# Fitting a nanobody to an ArsR-type domain

A surface that mixes short strands, loops and charged helical turns asks a binder to solve several chemical problems together. Exposed backbone groups need hydrogen-bond partners, nonpolar atoms need cover, and acidic and basic side chains lie close enough that attracting one can mean repelling another. The target here is an HTH arsR-type domain-containing protein from Actinomycetes, possibly a single domain of it, and the binder is a 120-residue nanobody (VHH).

Target sequence: MAATQQYVYPDRDEIRIEAVLAALADPVRLDMVRQLADAGSEISCSGFDVAVTKSTLTHHLRTLREAGIIMGRQQGTARYNSLRRNDLDELFPGLLQGVLAARR

Starting nanobody: QVQLQESGGGLVQAGGSLRLSCAASGSGLRTYFMDWDRQAPGKQRELVATINYDDQTNYADSVKGRFTISRDNAKNTVYLQMNSLKPEDTAVYYCNAVVSERKKEALQYWGQGTQVTVSS

The predicted pose of the binder on its target:
Amino acid sequence: MAATQQYVYPDRDEIRIEAVLAALADPVRLDMVRQLADAGSEISCSGFDVAVTKSTLTHHLRTLREAGIIMGRQQGTARYNSLRRNDLDELFPGLLQGVLAARR
Amino acid sequence: QVQLQESGGGLVQAGGSLRLSCAASGSGLRTYFMDWDRQAPGKQRELVATINYDDQTNYADSVKGRFTISRDNAKNTVYLQMNSLKPEDTAVYYCNAVVSERKKEALQYWGQGTQVTVSS
């Protein structure tokens, strides 16, 4: 069992629009992003209200992380996730707002 | 390549103040998160304060109102101003941060810690 995992995140200048769009094109990941936006703060991995297995959740978190949508930090044995809202809003003005406002 | 260095610890009497610094070394740095944790002898490490990219801060209940986290992006440094210190604040204080060098992936790094001792 690994005692520590090192997660990588794209630098702000390496975030690409097509990667962001691909990561958001899934109903579970979109719901996770809405939960983060509604919370206005970080959410632990177990704090997401989604009906998927733990392994599926881990995959979704990795997809969001590698696209540059979320950032995480380790605190003890838990990892907490937050939106990279300012990065996304500056790089892609209006994108996150439009995605979060979508009803279909 | 990126290294975090804590400083500013020491011995202080109860009611006193200290300011801790955590400086990130490297080229073209962007700091996304910075946390201060502490660990007292025989106790588990606990979060003290955090500041994120958006300058949102959060504090442990035991330090709220007494400690203030802030940052100076020009110096790639985060500070913890500790006022009204109590003997129960005695601990090794660790910083950790998610930091990138320009056009490189961001990673989480940890410092070695700085001792804070508050005498009665």

Numbering is sequential along each chain and follows no antibody scheme. All structures and outcomes come from computational prediction and evaluation of the interface, not from measurement. Every substitution is in the nanobody, and each mutant is built on and compared with the baseline, the best design up to that point.

## CDR1 and CDR2 at the target's strands

Y32W/F33Y/D54E is predicted to improve binding and becomes the baseline. The starting nanobody has no reliable placement on the target, whereas this mutant does. In CDR1, W32 rests against target Y9, M71 and R84, while Y33 lies along target M71, G72 and R73 and hydrogen-bonds to S82 and the M71 backbone. In CDR2, E54 hydrogen-bonds to the target backbone at R85, N86 and D87. These residues begin a helix, where free amide groups typically welcome a carboxylate, which may offset the like charge of target D87. No single substitution can take the credit.

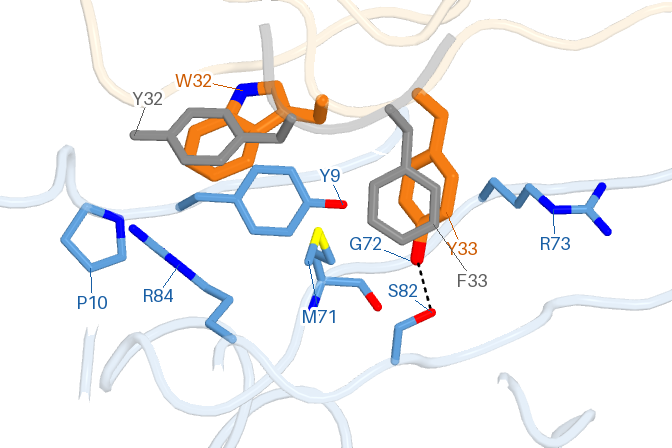
F33Y and Y32W near target Y9, M71, R73 and S82, with old side chains in gray, new ones in orange and target residues in blue. Throughout, dashed lines are the polar contacts of just the one model drawn; only those that persist from model to model count as bonds in the text.

## CDR3 and the target's N-terminal segment

With V98Q/E101R/E105P, the modelled interaction gets stronger, and all three substitutions carry forward. V98 touched target Y7 and R73, and Q98 keeps only Y7. Position 101 has no consistent contact before or after. E105 merely grazed target Y7 and V8, while P105 sits against Q6, and its ring may stiffen the loop. Elsewhere, binder Y33 gives up target M71 and S82 for a hydrogen bond to the Q74 backbone, and binder E54 and Q56 gain hydrogen bonds to target N86 and S82, respectively.

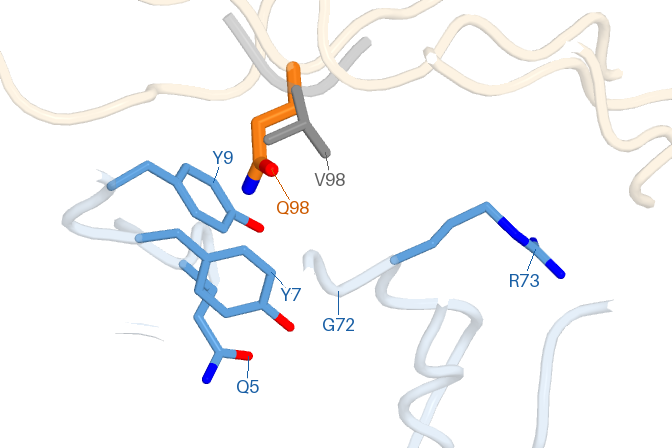
V98Q with target Y7, Y9, G72 and R73.

Y33L/Q98R/A106G ranks far lower, and the model can no longer place the nanobody with confidence. In the baseline, Y33 engages target R73 and Q74, Q98 touches target Y7, and A106 pairs backbone to backbone with Y7 while packing against Y9. Leucine lacks the flat ring and hydroxyl, arginine may bring positive charge near target R73, and glycine could loosen the backbone pairing. Any of these could be responsible.

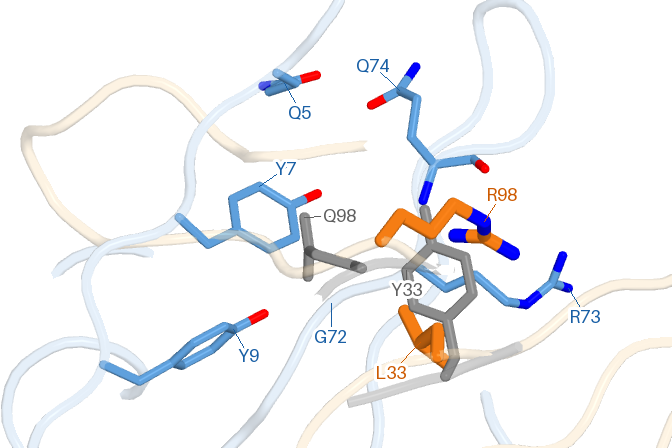
Q98R and Y33L laid onto the earlier design's pose, near target Y7, Y9, R73 and Q74.

R102Y/P105G/L107S is expected to hurt badly, and it yields no dependable complex. Baseline R102 forms salt bridges with target D11 and D13, which tyrosine cannot reproduce. P105 and L107 both lean on target Q6, and their smaller replacements probably offer less surface and a more mobile loop.

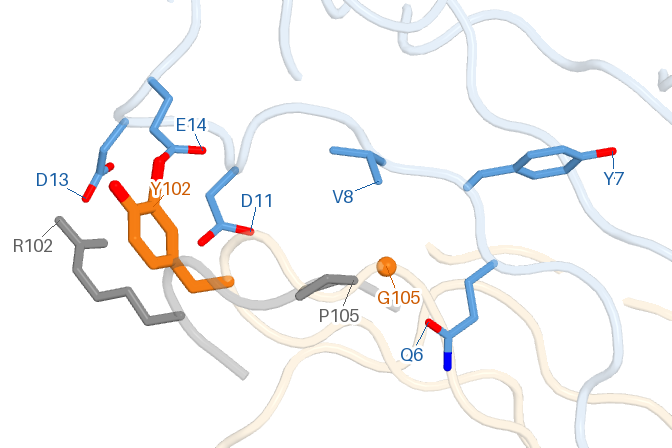
R102Y and P105G with target Q6, Y7, V8, D11, D13 and E14.

K103G/Q108R comes out far ahead in the prediction and is the new baseline. K103 had a salt bridge to target E14 and a backbone hydrogen bond to D11, and G103 retains neither. R108 only brushes target R73, where Q108 had no steady partner, so the direct contacts do not explain the gain. Other binder residues shift, however: R102 picks up target E14, Q98 hydrogen-bonds to the target G72 backbone, and Y33 returns to target M71. Y33 releases target Q74, and binder T50 leaves target R73. Glycine may let CDR3 settle differently, though its effect is not separated from that of Q108R.

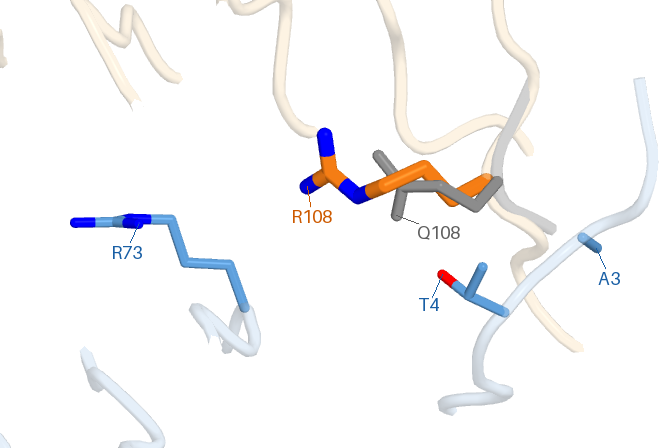
Q108R with target A3, T4 and R73.

## CDR2 and the junction of strand and helix

Y53S/Q56E/L107E ranks higher, so the baseline takes on these substitutions. Y53 packed against target M71 and D87 and hydrogen-bonded to D87, while S53 only skims M71 and N86. Binder R30 now forms a salt bridge with target D87, perhaps using the space the ring vacates. Q56 had only glancing contacts, but E56 rests on target S41 and hydrogen-bonds to S82, a natural partner for a carboxylate. E107 gives up the contact L107 made with target Q6. Binder T50 regains target R73, and binder E54 reaches target L83.

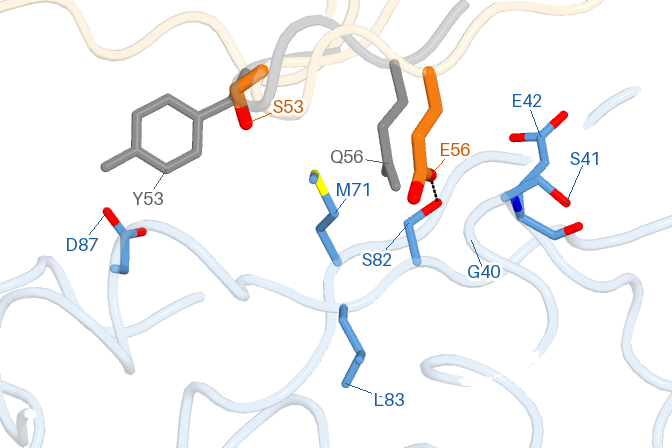
Q56E and Y53S near target S41, M71, S82 and D87.

For Y33G/E54P, the prediction is much weaker binding, with no convincing pose. Glycine removes the ring that covers target M71, G72 and R73. Proline removes the carboxylate that hydrogen-bonds at target R85 and N86, and it also constrains the CDR2 backbone. Both changes look costly, and their shares are unknown.

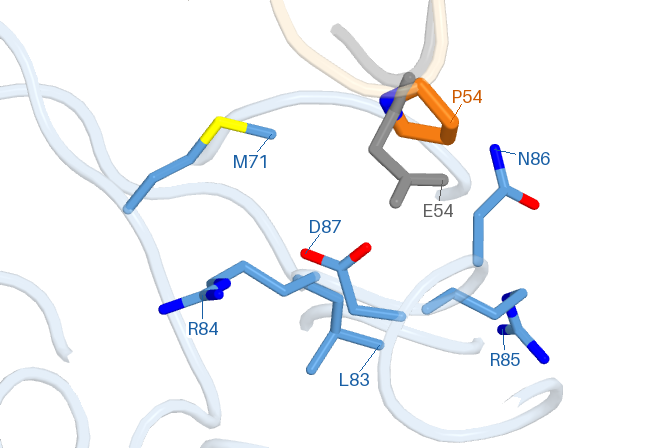
E54P laid onto the earlier design's pose, beside target M71 and L83 through D87.

## Charged and polar contacts across the loops

R30K/R102H/P105K falls far behind in the prediction, and its placement becomes uncertain. Baseline R30 pairs with target D87 despite the nearby positive charge of target R84. Lysine keeps the charge but not arginine's hydrogen-bonding geometry. Histidine is shorter and mostly neutral, so it is probably a poor substitute for R102 at target D11 and D13. K105 also replaces the compact ring that sits against target Q6 and V8.

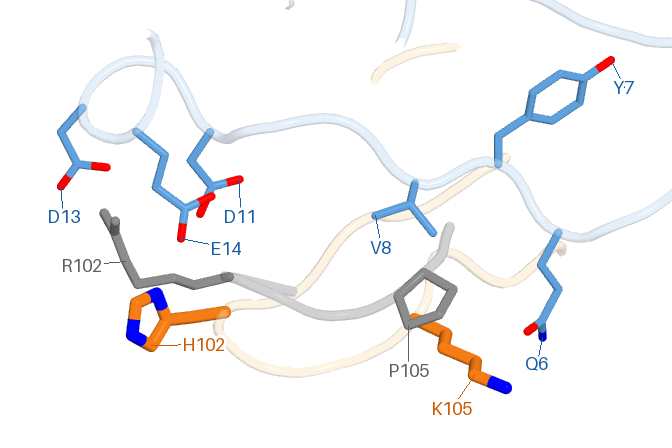
R102H and P105K laid onto the earlier design's pose, near target Q6, V8, D11 and D13.

N52E/R108K is predicted to impair binding severely, leaving no well-defined complex. N52 touches target M71 and hydrogen-bonds to S82. Glutamate is longer, cannot donate a side-chain hydrogen bond, and adds charge to a loop that already carries E54 and E56. That makes it the likelier cause, since R108 scarcely reaches target R73, but a role for R108K remains possible.

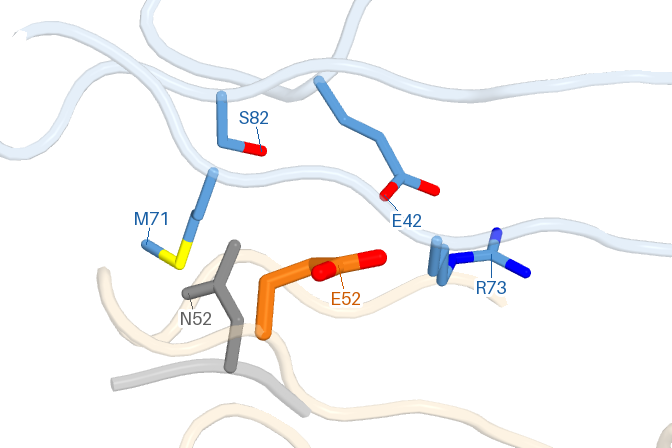
N52E laid onto the earlier design's pose, with target E42, M71, R73 and S82.

## The strand face and its rim

The modelled interaction gets much weaker with Y33L/T50I/G103S, which has no trustworthy pose. Leucine again replaces the ring lying along target M71 to R73. Isoleucine puts a bulkier, nonpolar group where T50 meets target R73. G103 hardly contacts target D11, so any cost of serine may come through loop shape.

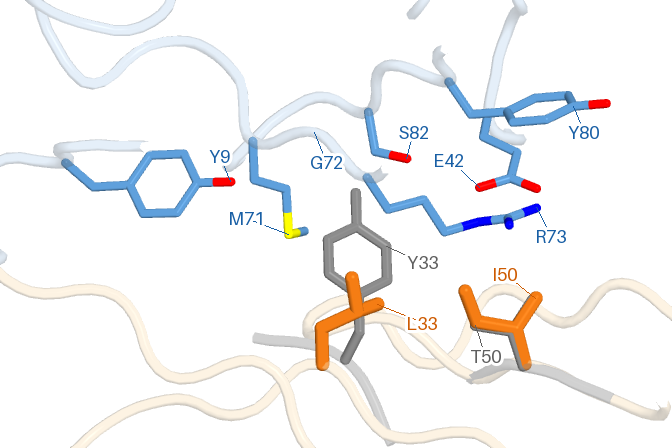
Y33L and T50I laid onto the earlier design's pose, near target M71, G72, R73 and Y80.

T50K/E56L/G103A also ranks far below the baseline and cannot be placed reliably. Lysine would bring a positive charge to the spot where T50 touches target R73. Leucine cannot keep the hydrogen bond from E56 to target S82, and alanine restricts the backbone at position 103. Repulsion and a lost polar contact are plausible explanations, neither tested alone.

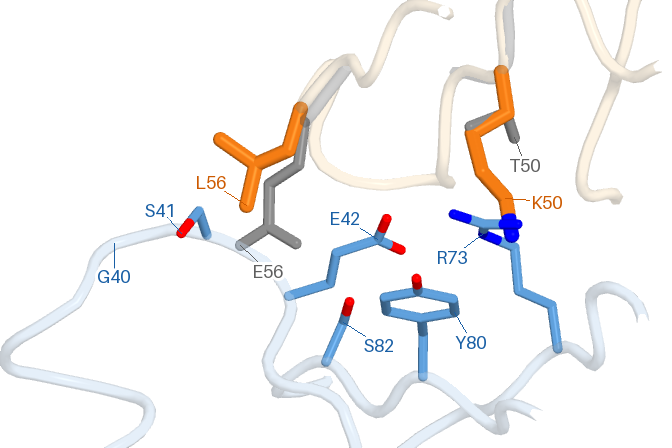
E56L and T50K laid onto the earlier design's pose, near target S41, E42, R73 and S82.

Y33F/E54D/E56Q is expected to hurt, although the complex keeps a defined pose. F33 covers the same target residues as Y33. D54 preserves the hydrogen bonds at target R85 and N86 but no longer packs against L83 and R84, suggesting that glutamate's extra length is useful. Q56 moves from target S41 and S82 to G40, hydrogen-bonding to its backbone. Binder Q98 trades its hydrogen bond with target Y9 for one to the Q74 backbone, and binder R30 comes near the like charge of target R12.

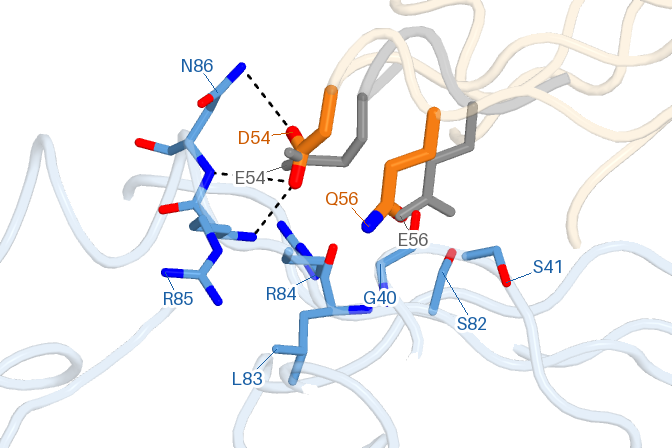
E54D and E56Q with target G40, S41 and S82 through N86.

Y33F/S53A/A106G comes out far behind in the prediction, while still adopting a pose. F33 again keeps the strand contacts, and A53 settles against target M71, which S53 only grazed. G106 loses the backbone pairing with target Y7 and the packing on Y9, the most evident damage. Binder E54 also loses target L83, binder E56 loses its bond to target S82, and binder R30 approaches target R12. Because Y33F appears in both this mutant and the previous one, the missing hydroxyl may contribute too.

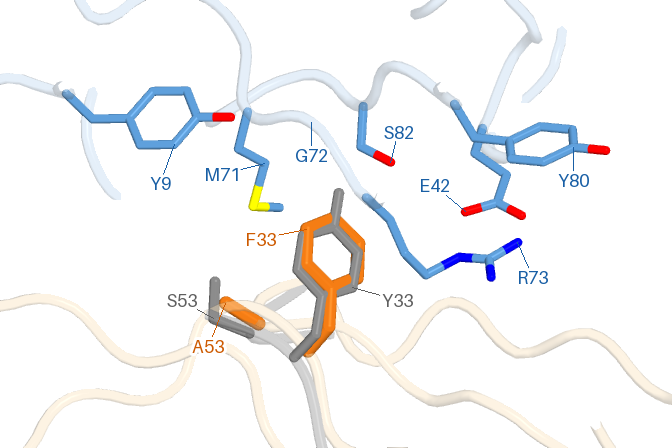
Y33F and S53A near target Y9, M71, G72, R73 and S82.

## The outer contacts and the CDR1 aromatics

N58G/G103Y/E107D is predicted to weaken binding greatly, and no clear pose emerges. Glycine removes the side chain with which N58 hydrogen-bonds to target E42. Tyrosine adds a large ring at position 103, which barely reaches target D11, and may distort CDR3. E107 has no steady target partner, so contacts say little about shortening it.

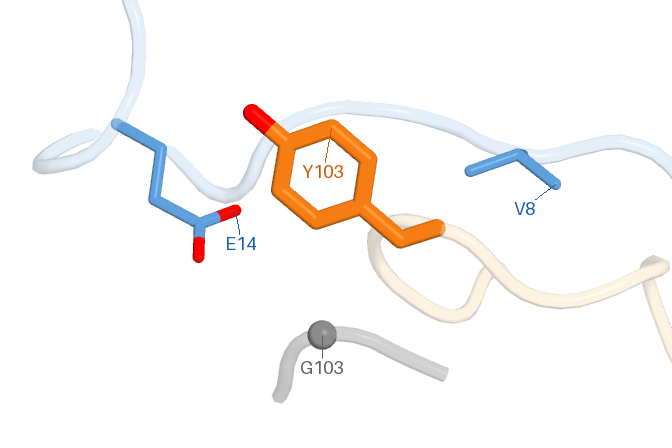
G103Y laid onto the earlier design's pose, with target V8 and E14.

With R30P/S53T/N58S, the ranking drops steeply and the model loses confidence in the placement. Proline cannot maintain the R30 salt bridge to target D87 and may reshape CDR1. Serine may be too short to reach target E42 as N58 does. Threonine adds a branch where S53 lightly touches target M71 and N86, with unclear effect.

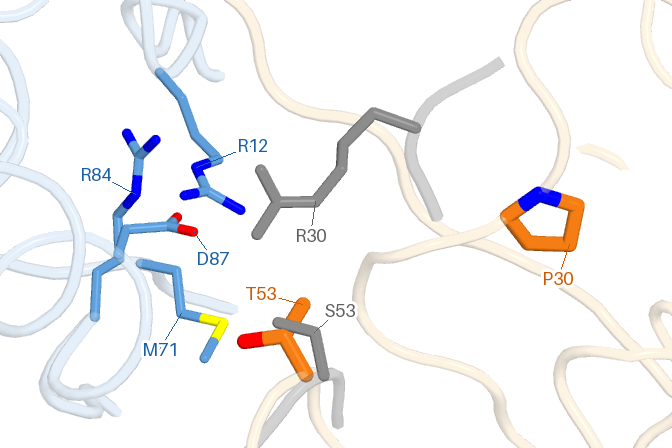
R30P and S53T laid onto the earlier design's pose, near target R12, M71, R84 and D87.

W32Y/Y33V/G103E is expected to hurt substantially, again without a credible complex. Tyrosine offers less surface than W32 spreads across target Y9, M71 and R84, and valine probably cannot span M71 to R73 as Y33 does. Glutamate at position 103 would put negative charge near target D11, besides limiting the backbone's freedom.

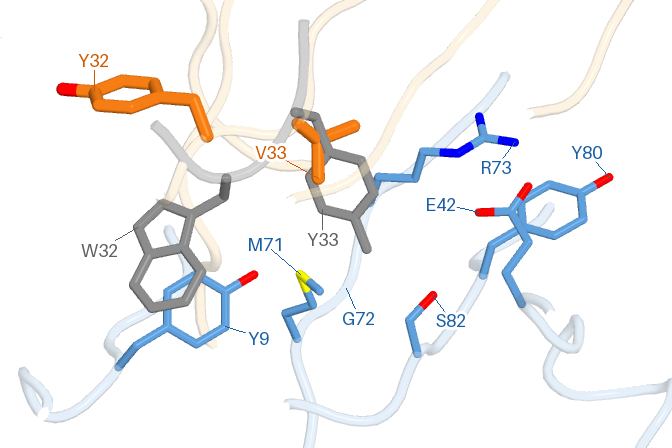
Y33V and W32Y laid onto the earlier design's pose, near target Y9, M71, G72 and R73.

## What the target asks of a binder

The best design overall is the baseline reached with Y53S/Q56E/L107E, which also carries Y32W/F33Y/D54E, V98Q/E101R/E105P and K103G/Q108R. It ranks far above the start, and its interface is predicted with confidence.

Final nanobody: QVQLQESGGGLVQAGGSLRLSCAASGSGLRTWYMDWDRQAPGKQRELVATINSEDETNYADSVKGRFTISRDNAKNTVYLQMNSLKPEDTAVYYCNAQVSRRGKPAERYWGQGTQVTVSS

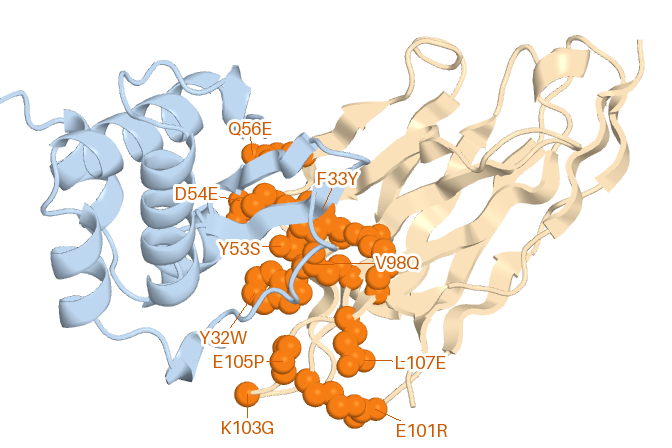
The whole final complex, with the target in pale blue, the binder in pale orange and side chains that differ from the start as orange spheres.

Every mutant combines substitutions, so preferences at individual positions are inferences. At the center, the predictions favor broad aromatic side chains: binder W32 over target Y9, M71 and R84, and binder Y33 along target M71 to R73. Neutral polar residues surround them, with binder T50 at target R73, N52 at target S82, and Q98 at target Y9 and the G72 backbone. Framework L47 adds contact with target Q75.

In CDR2, the predictions favor glutamate at 54 for the target helix beginning at R85, glutamate at 56 for target S82, asparagine at 58 for target E42, and a small serine at 53. Arginines at binder positions 30 and 102 meet target D87 and the D11/D13 pair, respectively. Along the target's N-terminal segment, the favored CDR3 has P105 against target Q6 and V8, A106 paired with the target Y7 backbone, and a flexible glycine at 103.

The predictions disfavor mutants that remove the aromatic ring at 33, shorten or remove the acids at 54 and 56, replace the arginines at 30 and 102, add charge at 50 or 52, put glycine at 106, or give G103 a side chain.